Swapping residues in a nanobody against a DUF3846 protein

The target is a DUF3846 domain-containing protein: MAEIIKTDGTRQPVQPANGTDFKLEEMQAIVGGDIELVFLNDTEIMVVNEEGKVHGLKHNPTATRIFKENHPSLSDYIVGDVLVCKEEQIK

The starting nanobody, numbered sequentially along its chain: EVQLVESGGGVVQPGGSLRLSCAASGSVSRILNMAWYRQAPGKQRELVALITSSGYILSADSVKGRFTISRVNAKDTVYLQMNSLRPEDTALYYCYMRQVASGEIYSYWGQGTLVTVSS

Here is the predicted structure of the unmutated complex.
Amino acid sequence: MAEIIKTDGTRQPVQPANGTDFKLEEMQAIVGGDIELVFLNDTEIMVVNEEGKVHGLKHNPTATRIFKENHPSLSDYIVGDVLVCKEEQIK
Amino acid sequence: EVQLVESGGGVVQPGGSLRLSCAASGSVSRILNMAWYRQAPGKQRELVALITSSGYILSADSVKGRFTISRVNAKDTVYLQMNSLRPEDTALYYCYMRQVASGEIYSYWGQGTLVTVSS
Repeated sequence: MAEIIKTDGTRQPVQPANGTDFKLEEMQAIVGGDIELVFLNDTEIMVVNEEGKVHGLKHNPTATRIFKENHPSLSDYIVGDVLVCKEEQIK
Repeated sequence: EVQLVESGGGVVQPGGSLRLSCAASGSVSRILNMAWYRQAPGKQRELVALITSSGYILSADSVKGRFTISRVNAKDTVYLQMNSLRPEDTALYYCYMRQVASGEIYSYWGQGTLVTVSS
């Protein structure tokens, strides 16, 4: 199940408009700009705004926690609204 | 259009090392990630390692500590350093790239380079 995780902690279920894979424009609308892929594991991706830190987007505590649970040795953090989906839903 | 050109495969003894490279050429635009996959006879294709545009790396558990993926940012080239090779690493290794071009996401596969680990 894919979901949007907002900076306010809201987790909103979402499906690709075509039923199978998210198109670039859908992902860009969710994150508010150009996308970057952050692989959580070999099956799950977090789609984030590529320039979120440069553009001063708000810290996303929920997304950051999910990122760190999958990568406990990394010190990075997540900003802006994000999409979490399966790798197969991005083609 | 983009072509992926792999090199570096060959025959090596157990415990040996190989370095695979993959150069992307043609209409390369905004790379989202590059990766190495492998497929051994009788098995499903599996992810070996990937690297994202921001330099984030994910590797399969079976190769952690032995294989290292890297990318030179100024070149559209990804490498796979393979150390402490084992017979079970024998496979056809494929380069993969995902990019954004002309408002769309496109993916590309190389033709594969064979790695054989045998006495």

All structures and binding changes here are computed predictions, not measurements.

Problem: Assume N33W+L58Y is introduced into the nanobody. Is binding predicted to drop?

Solution: Yes, it is predicted to drop sharply. In the starting design, N33 in CDR1 rests against target F39, and L58 in CDR2 against target N41 and D42. The variant has no reliable bound pose, so contacts cannot show which swap does the harm. The starting design remains the running best.

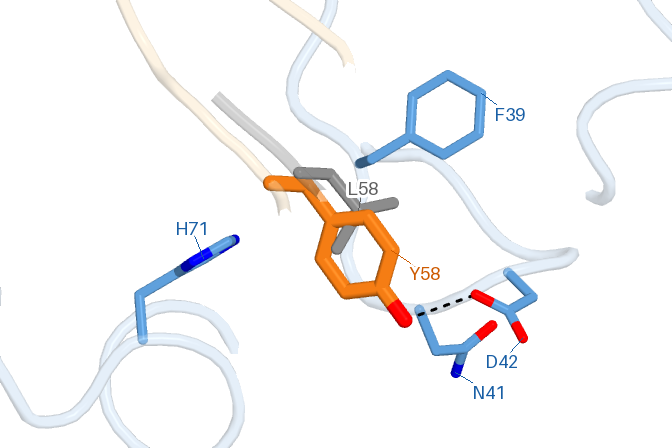
L58Y near target F39, N41 and D42, with the old side chain gray, the new one orange and target residues blue. These views use one predicted model apiece and draw its polar contacts as dashes; the text follows the consensus of the predictions, so the two can differ.

Problem: Is the N33W+S54Y variant a poorer predicted binder than the running best?

Solution: Yes, it is predicted to be much poorer and is dropped. Large aromatics replace N33, beside target F39, and CDR2's S54, which hydrogen-bonds to target E36. No trustworthy complex emerges. N33W is common to both trials so far, but neither tests it alone.

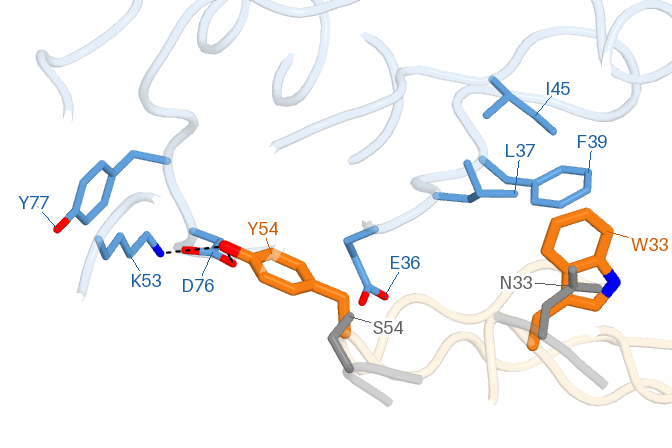
N33W+S54Y with target E36, L37, F39 and D76.

Problem: Give a verdict on E104W: tighter, looser or the same predicted binding?

Solution: Far looser, by prediction, so E104 stays. This CDR3 glutamate only grazes target L24, yet with tryptophan there the nanobody cannot be placed reliably. So faint a contact does not explain so large a loss.

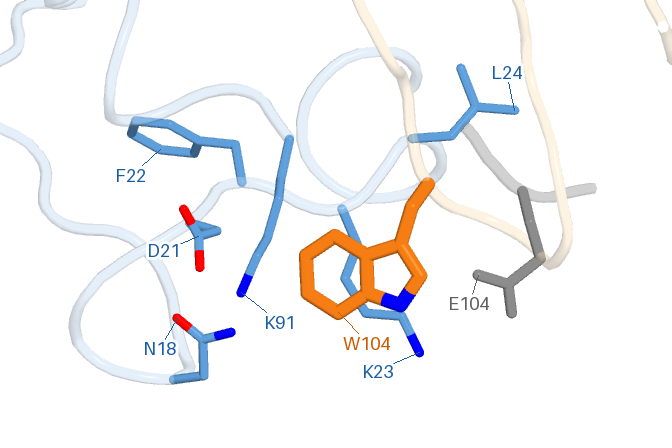
E104W near target K23, L24 and K91.

Problem: Explain whether S54G gains or loses predicted affinity compared with the running best.

Solution: It gains predicted affinity and becomes the running best. Serine's hydrogen bond to target E36 disappears, and glycine hardly reaches that residue. The contacts offer no reason for the gain, though glycine's flexible backbone might let CDR2 settle more comfortably.

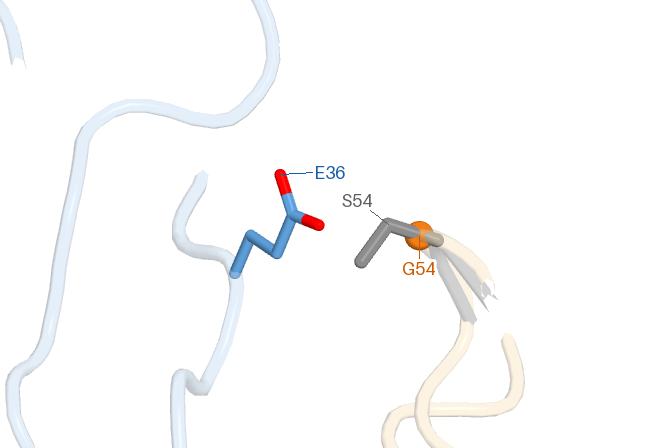
S54G beside target E36.

Problem: Could L58F boost the nanobody's modelled affinity?

Solution: No, it is predicted to reduce binding, and leucine stays. Phenylalanine keeps leucine's contacts with target N41 and D42 and adds F39 and H71. Binder L47, in the framework, also reaches target F39, and binder T52 trades that ring for target E36. However, binder N33 loses target F39, and binder R30 loses its hydrogen bond to the backbone of target I35. The added packing may not repay this rearrangement.

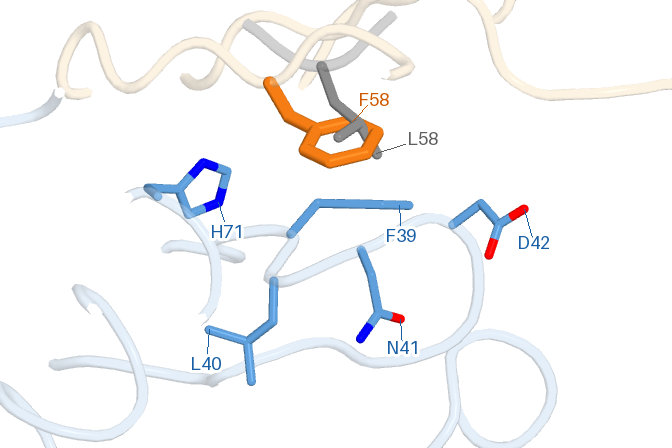
L58F among target F39, N41, D42 and H71.

Problem: Does R30I+G103W+I105W weaken predicted binding?

Solution: Yes, predicted binding falls steeply, and none of the swaps is kept. R30 in CDR1 forms a salt bridge with target E50 and a hydrogen bond to the target's I35 backbone, and an isoleucine side chain can do neither. In CDR3, I105 leans on target L24 while G103 skims it. Lost charge and added bulk are both plausible causes, but there is no dependable pose to inspect.

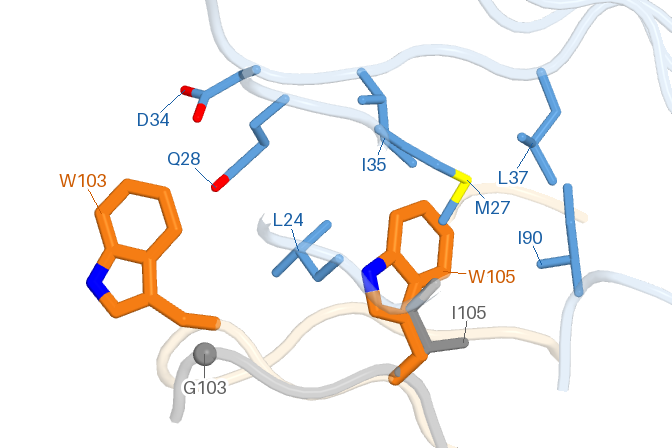
G103W+I105W near target L24, M27 and I90, with the variant laid onto the earlier design's pose.

Problem: Assume L58F+V100I is introduced. Is binding expected to drop?

Solution: Yes, it is expected to drop, so the running best still carries only S54G. Both new side chains keep the old partners: target N41 and D42 for F58, and target L24 for I100 in CDR3. Gains elsewhere include a salt bridge from binder R30 to target D34, but binder N33 and T52 lose target F39. They do so with L58F alone too, suggesting that V100I does not repair the disturbance.

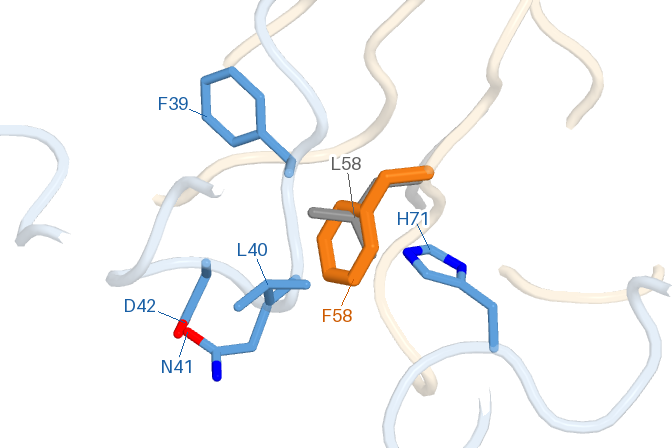
L58F with target F39, N41 and D42.

Problem: Is the R30W variant predicted to bind more poorly than the running best?

Solution: Yes, it is a poorer binder in the model, and R30 stays. Tryptophan still lies against target E50, but the salt bridge is gone, as is the hydrogen bond to the target's I35 backbone. This single swap suggests that the acidic patch prefers a positive hydrogen-bond donor to a broad ring.

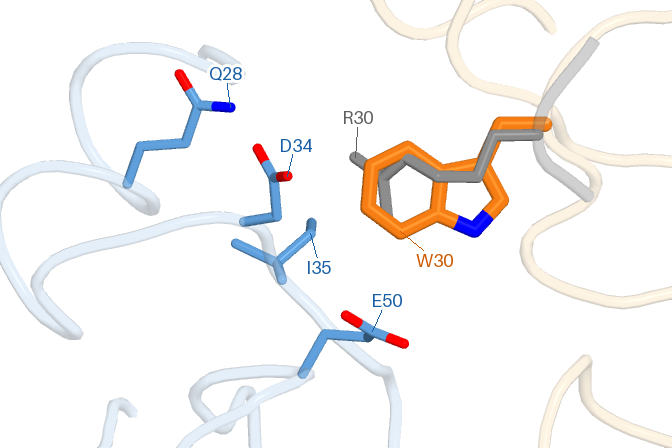
R30W beside target D34, I35 and E50.

Problem: What is the predicted verdict on L32W+G54N+L58Q: tighter, looser or the same?

Solution: Much looser in the prediction, so all three are discarded. L32 in CDR1 sits against target I35 and L37, a natural hydrophobic match. Binder G54 brushes target E36, and binder L58 meets target N41 and D42. Tryptophan may be too large for leucine's place, but the variant has no convincing pose and the swaps cannot be separated.

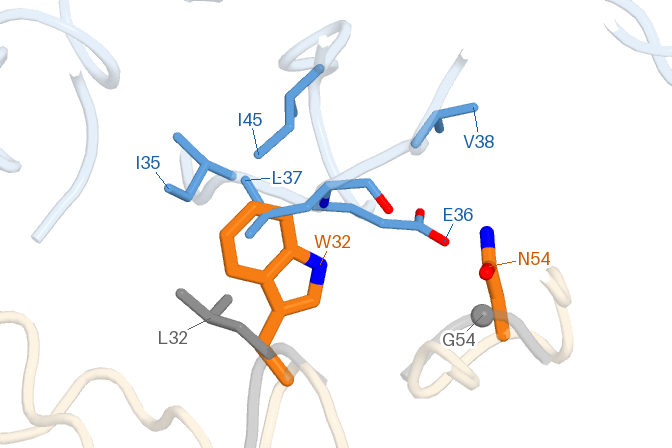
L32W+G54N near target I35, E36 and L37, with the variant laid onto the earlier design's pose.

Problem: Explain whether N33Q+G54R gains or loses computed affinity.

Solution: It gains computed affinity, and both swaps enter the running best. Q33 keeps asparagine's contact with target F39. Where glycine scarcely met target E36, R54 forms salt bridges with both E36 and D76, despite the like charge of target K53 nearby. Binder Y56 also settles against target D76. The charge pairing is an appealing explanation, although Q33 may contribute.

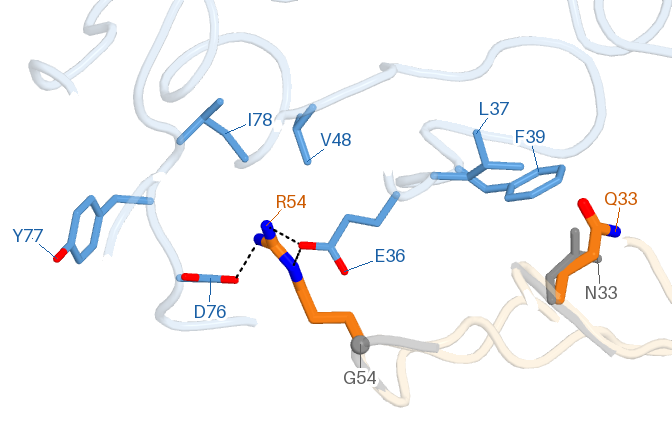
N33Q+G54R with target E36, F39 and D76.

Problem: Could R98M+V100F strengthen predicted binding?

Solution: No, it is predicted to weaken binding greatly and is set aside. R98 in CDR3 makes a salt bridge with target E87 and hydrogen bonds to the backbone of I90 and K91, at the target's C-terminus. The variant adopts a different pose, with M98 against target I35 and L37, while F100 keeps valine's partner, target L24. Losing the polar anchor may be the cause, but the larger ring could also matter.

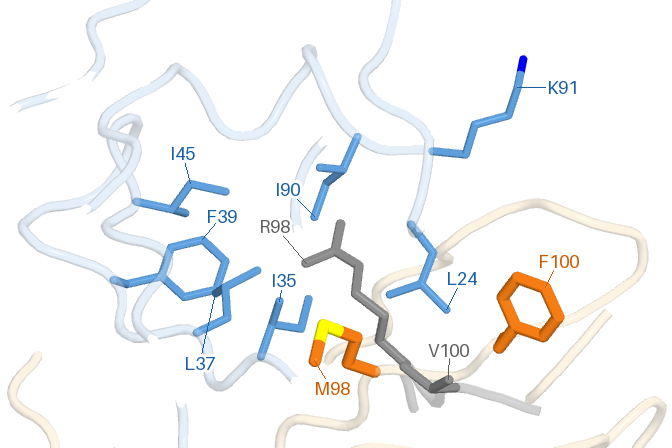
R98M+V100F among target L24, I35, L37 and I90.

Problem: Does L32Y+S53Y weaken binding in the model?

Solution: Yes, modelled binding is far weaker, and neither swap is kept. In the running best, L32 contacts target L37, and S53 in CDR2 hydrogen-bonds to target E36. Two tyrosines may crowd this target strand, though without a credible pose that remains a guess.

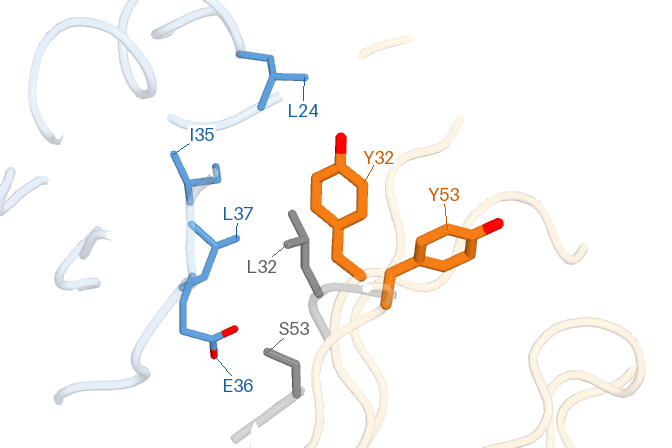
L32Y+S53Y beside target I35, E36 and L37.

Problem: Assume L58F is introduced now, with Q33 and R54 in place. Is binding predicted to fall?

Solution: Yes, it is predicted to fall a long way, so the running best is unchanged. Like leucine, F58 lies against target N41 and D42. Binder T52 loses target F39, while binder S107 gains a hydrogen bond to the target's K91 backbone. These small differences do not account for the size of the loss.

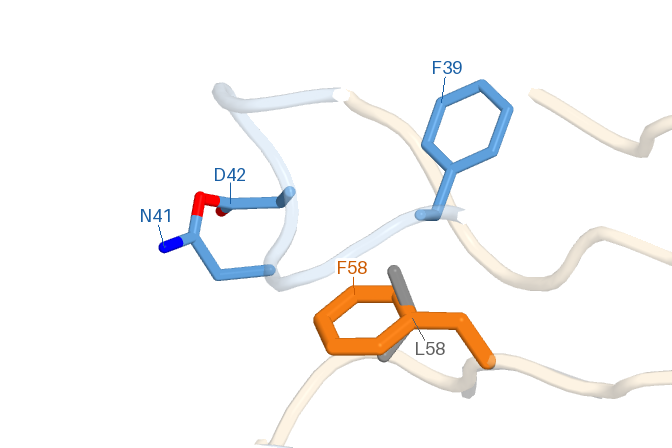
L58F near target F39, N41 and D42.

Problem: Is L58I+R98M+S107T expected to be a poorer binder than the running best?

Solution: Yes, it is expected to be far poorer and is not carried forward. L58 normally meets target N41 and D42, and CDR3's S107 only just reaches target K91. Methionine cannot reproduce R98's polar bonds to target E87, I90 and K91. The variant cannot be placed with confidence, and R98M is again a suspect without being isolated.

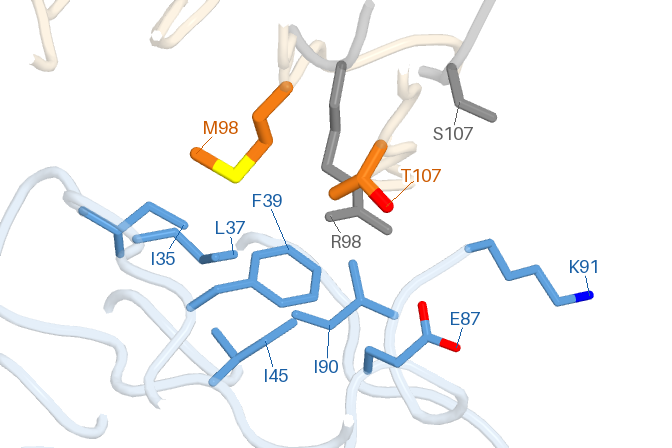
R98M+S107T with target E87, I90 and K91.

Problem: Give a verdict on Y56R+L58F+V100I: is predicted binding tighter, looser or the same?

Solution: Tighter, by prediction, and all three swaps join the running best. Y56 in CDR2 lies against target F67, L74 and D76 and hydrogen-bonds to D76. In the variant the pose shifts, and R56 forms salt bridges with target E36 and D76, touches V38 and hydrogen-bonds to the Y77 backbone, though it sits near the target's positive K53. F58 leaves target N41 and D42 for a largely hydrophobic patch of V38, F39, F67, H71 and L74. I100 stays on target L24.

Binder Q33, L50 and T52 give up their packing against target F39, while binder L47 gains it, and binder R30 adds a salt bridge to target D34. Since L58F loses whenever Y56 is present, one inference is that replacing the tyrosine frees target F67 and L74 for the new ring. No variant tests Y56R alone, so the credit belongs to the combination.

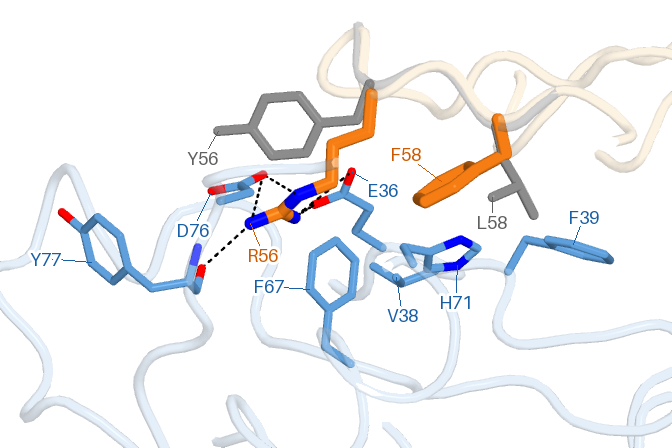
Y56R+L58F among target E36, V38, F39, F67 and D76, with the old binder laid onto the new pose.

Problem: Explain whether S53L gains or loses predicted affinity against the running best.

Solution: It loses predicted affinity, so S53 stays. In the current pose, serine hydrogen-bonds to target E50, whereas leucine can only press a nonpolar surface against that acidic residue. Binder R54 also loses a salt bridge to target E51, and binder R30 its packing with target D34. A small polar side chain seems better suited here.

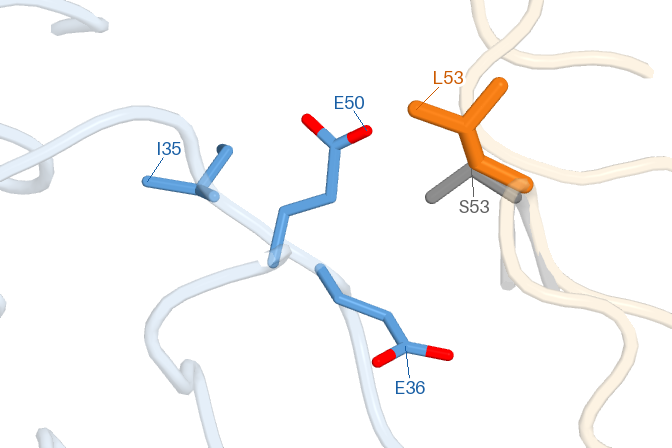
S53L beside target I35, E36 and E50.

Problem: Could R30E+L50H+R98Q boost modelled binding?

Solution: No, modelled binding drops heavily, and the swaps are rejected. E30 puts a negative charge beside target D34 and E50, arginine's former salt-bridge partners. Q98 loses the bonds to target E87, I90 and K91 and makes only glancing contact. In CDR2, H50 gains hydrogen bonds to the backbone of target L37 and F39, where leucine hardly made contact. The lost charge pairing probably outweighs that gain.

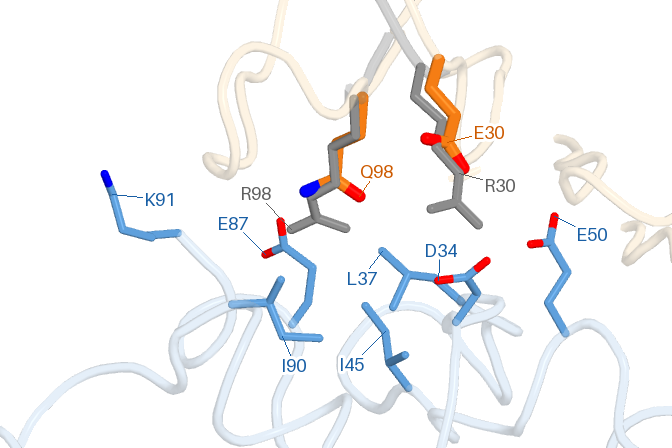
R30E+R98Q with target D34, E50, E87 and K91.

The best design overall is N33Q+S54R+Y56R+L58F+V100I relative to the start. It is predicted to bind far better, and its modelled interface is a confident one.

Its sequence is: EVQLVESGGGVVQPGGSLRLSCAASGSVSRILQMAWYRQAPGKQRELVALITSRGRIFSADSVKGRFTISRVNAKDTVYLQMNSLRPEDTALYYCYMRQIASGEIYSYWGQGTLVTVSS

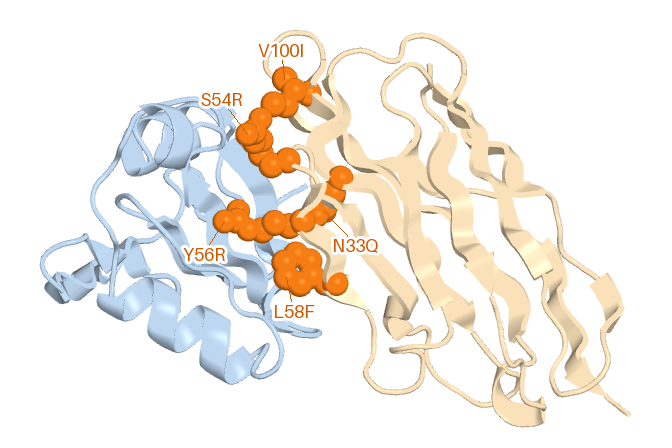
The whole final complex, with the target pale blue, the binder pale orange and side chains that differ from the start as orange spheres.

The predictions favor a binder that meets this target's acidic residues with arginines. Binder R30 pairs with target D34 and E50, R54 with target E51, and R56 with target E36 and D76. Binder R98 holds target E87 and the C-terminal backbone. Small hydroxyl side chains complete the network, with binder T52 bonding to target E36 and binder S53 to target E50.

They also favor hydrophobic side chains of moderate size on the nonpolar surfaces: binder L32 on target I35 and L37, binder L47 on target F39, and binder I100 and I105 on target L24. Binder Q33 adds packing against target L37. Phenylalanine at binder position 58 is favored only alongside R56 and I100, where it reaches the patch around target F67 and L74.

The changes to avoid, by these predictions, are removing the binder's positive charge at 30 and probably at 98, putting leucine at 53, and putting tryptophan at 104. Every variant that introduces tryptophan or tyrosine is predicted to bind worse, although most carry other swaps too.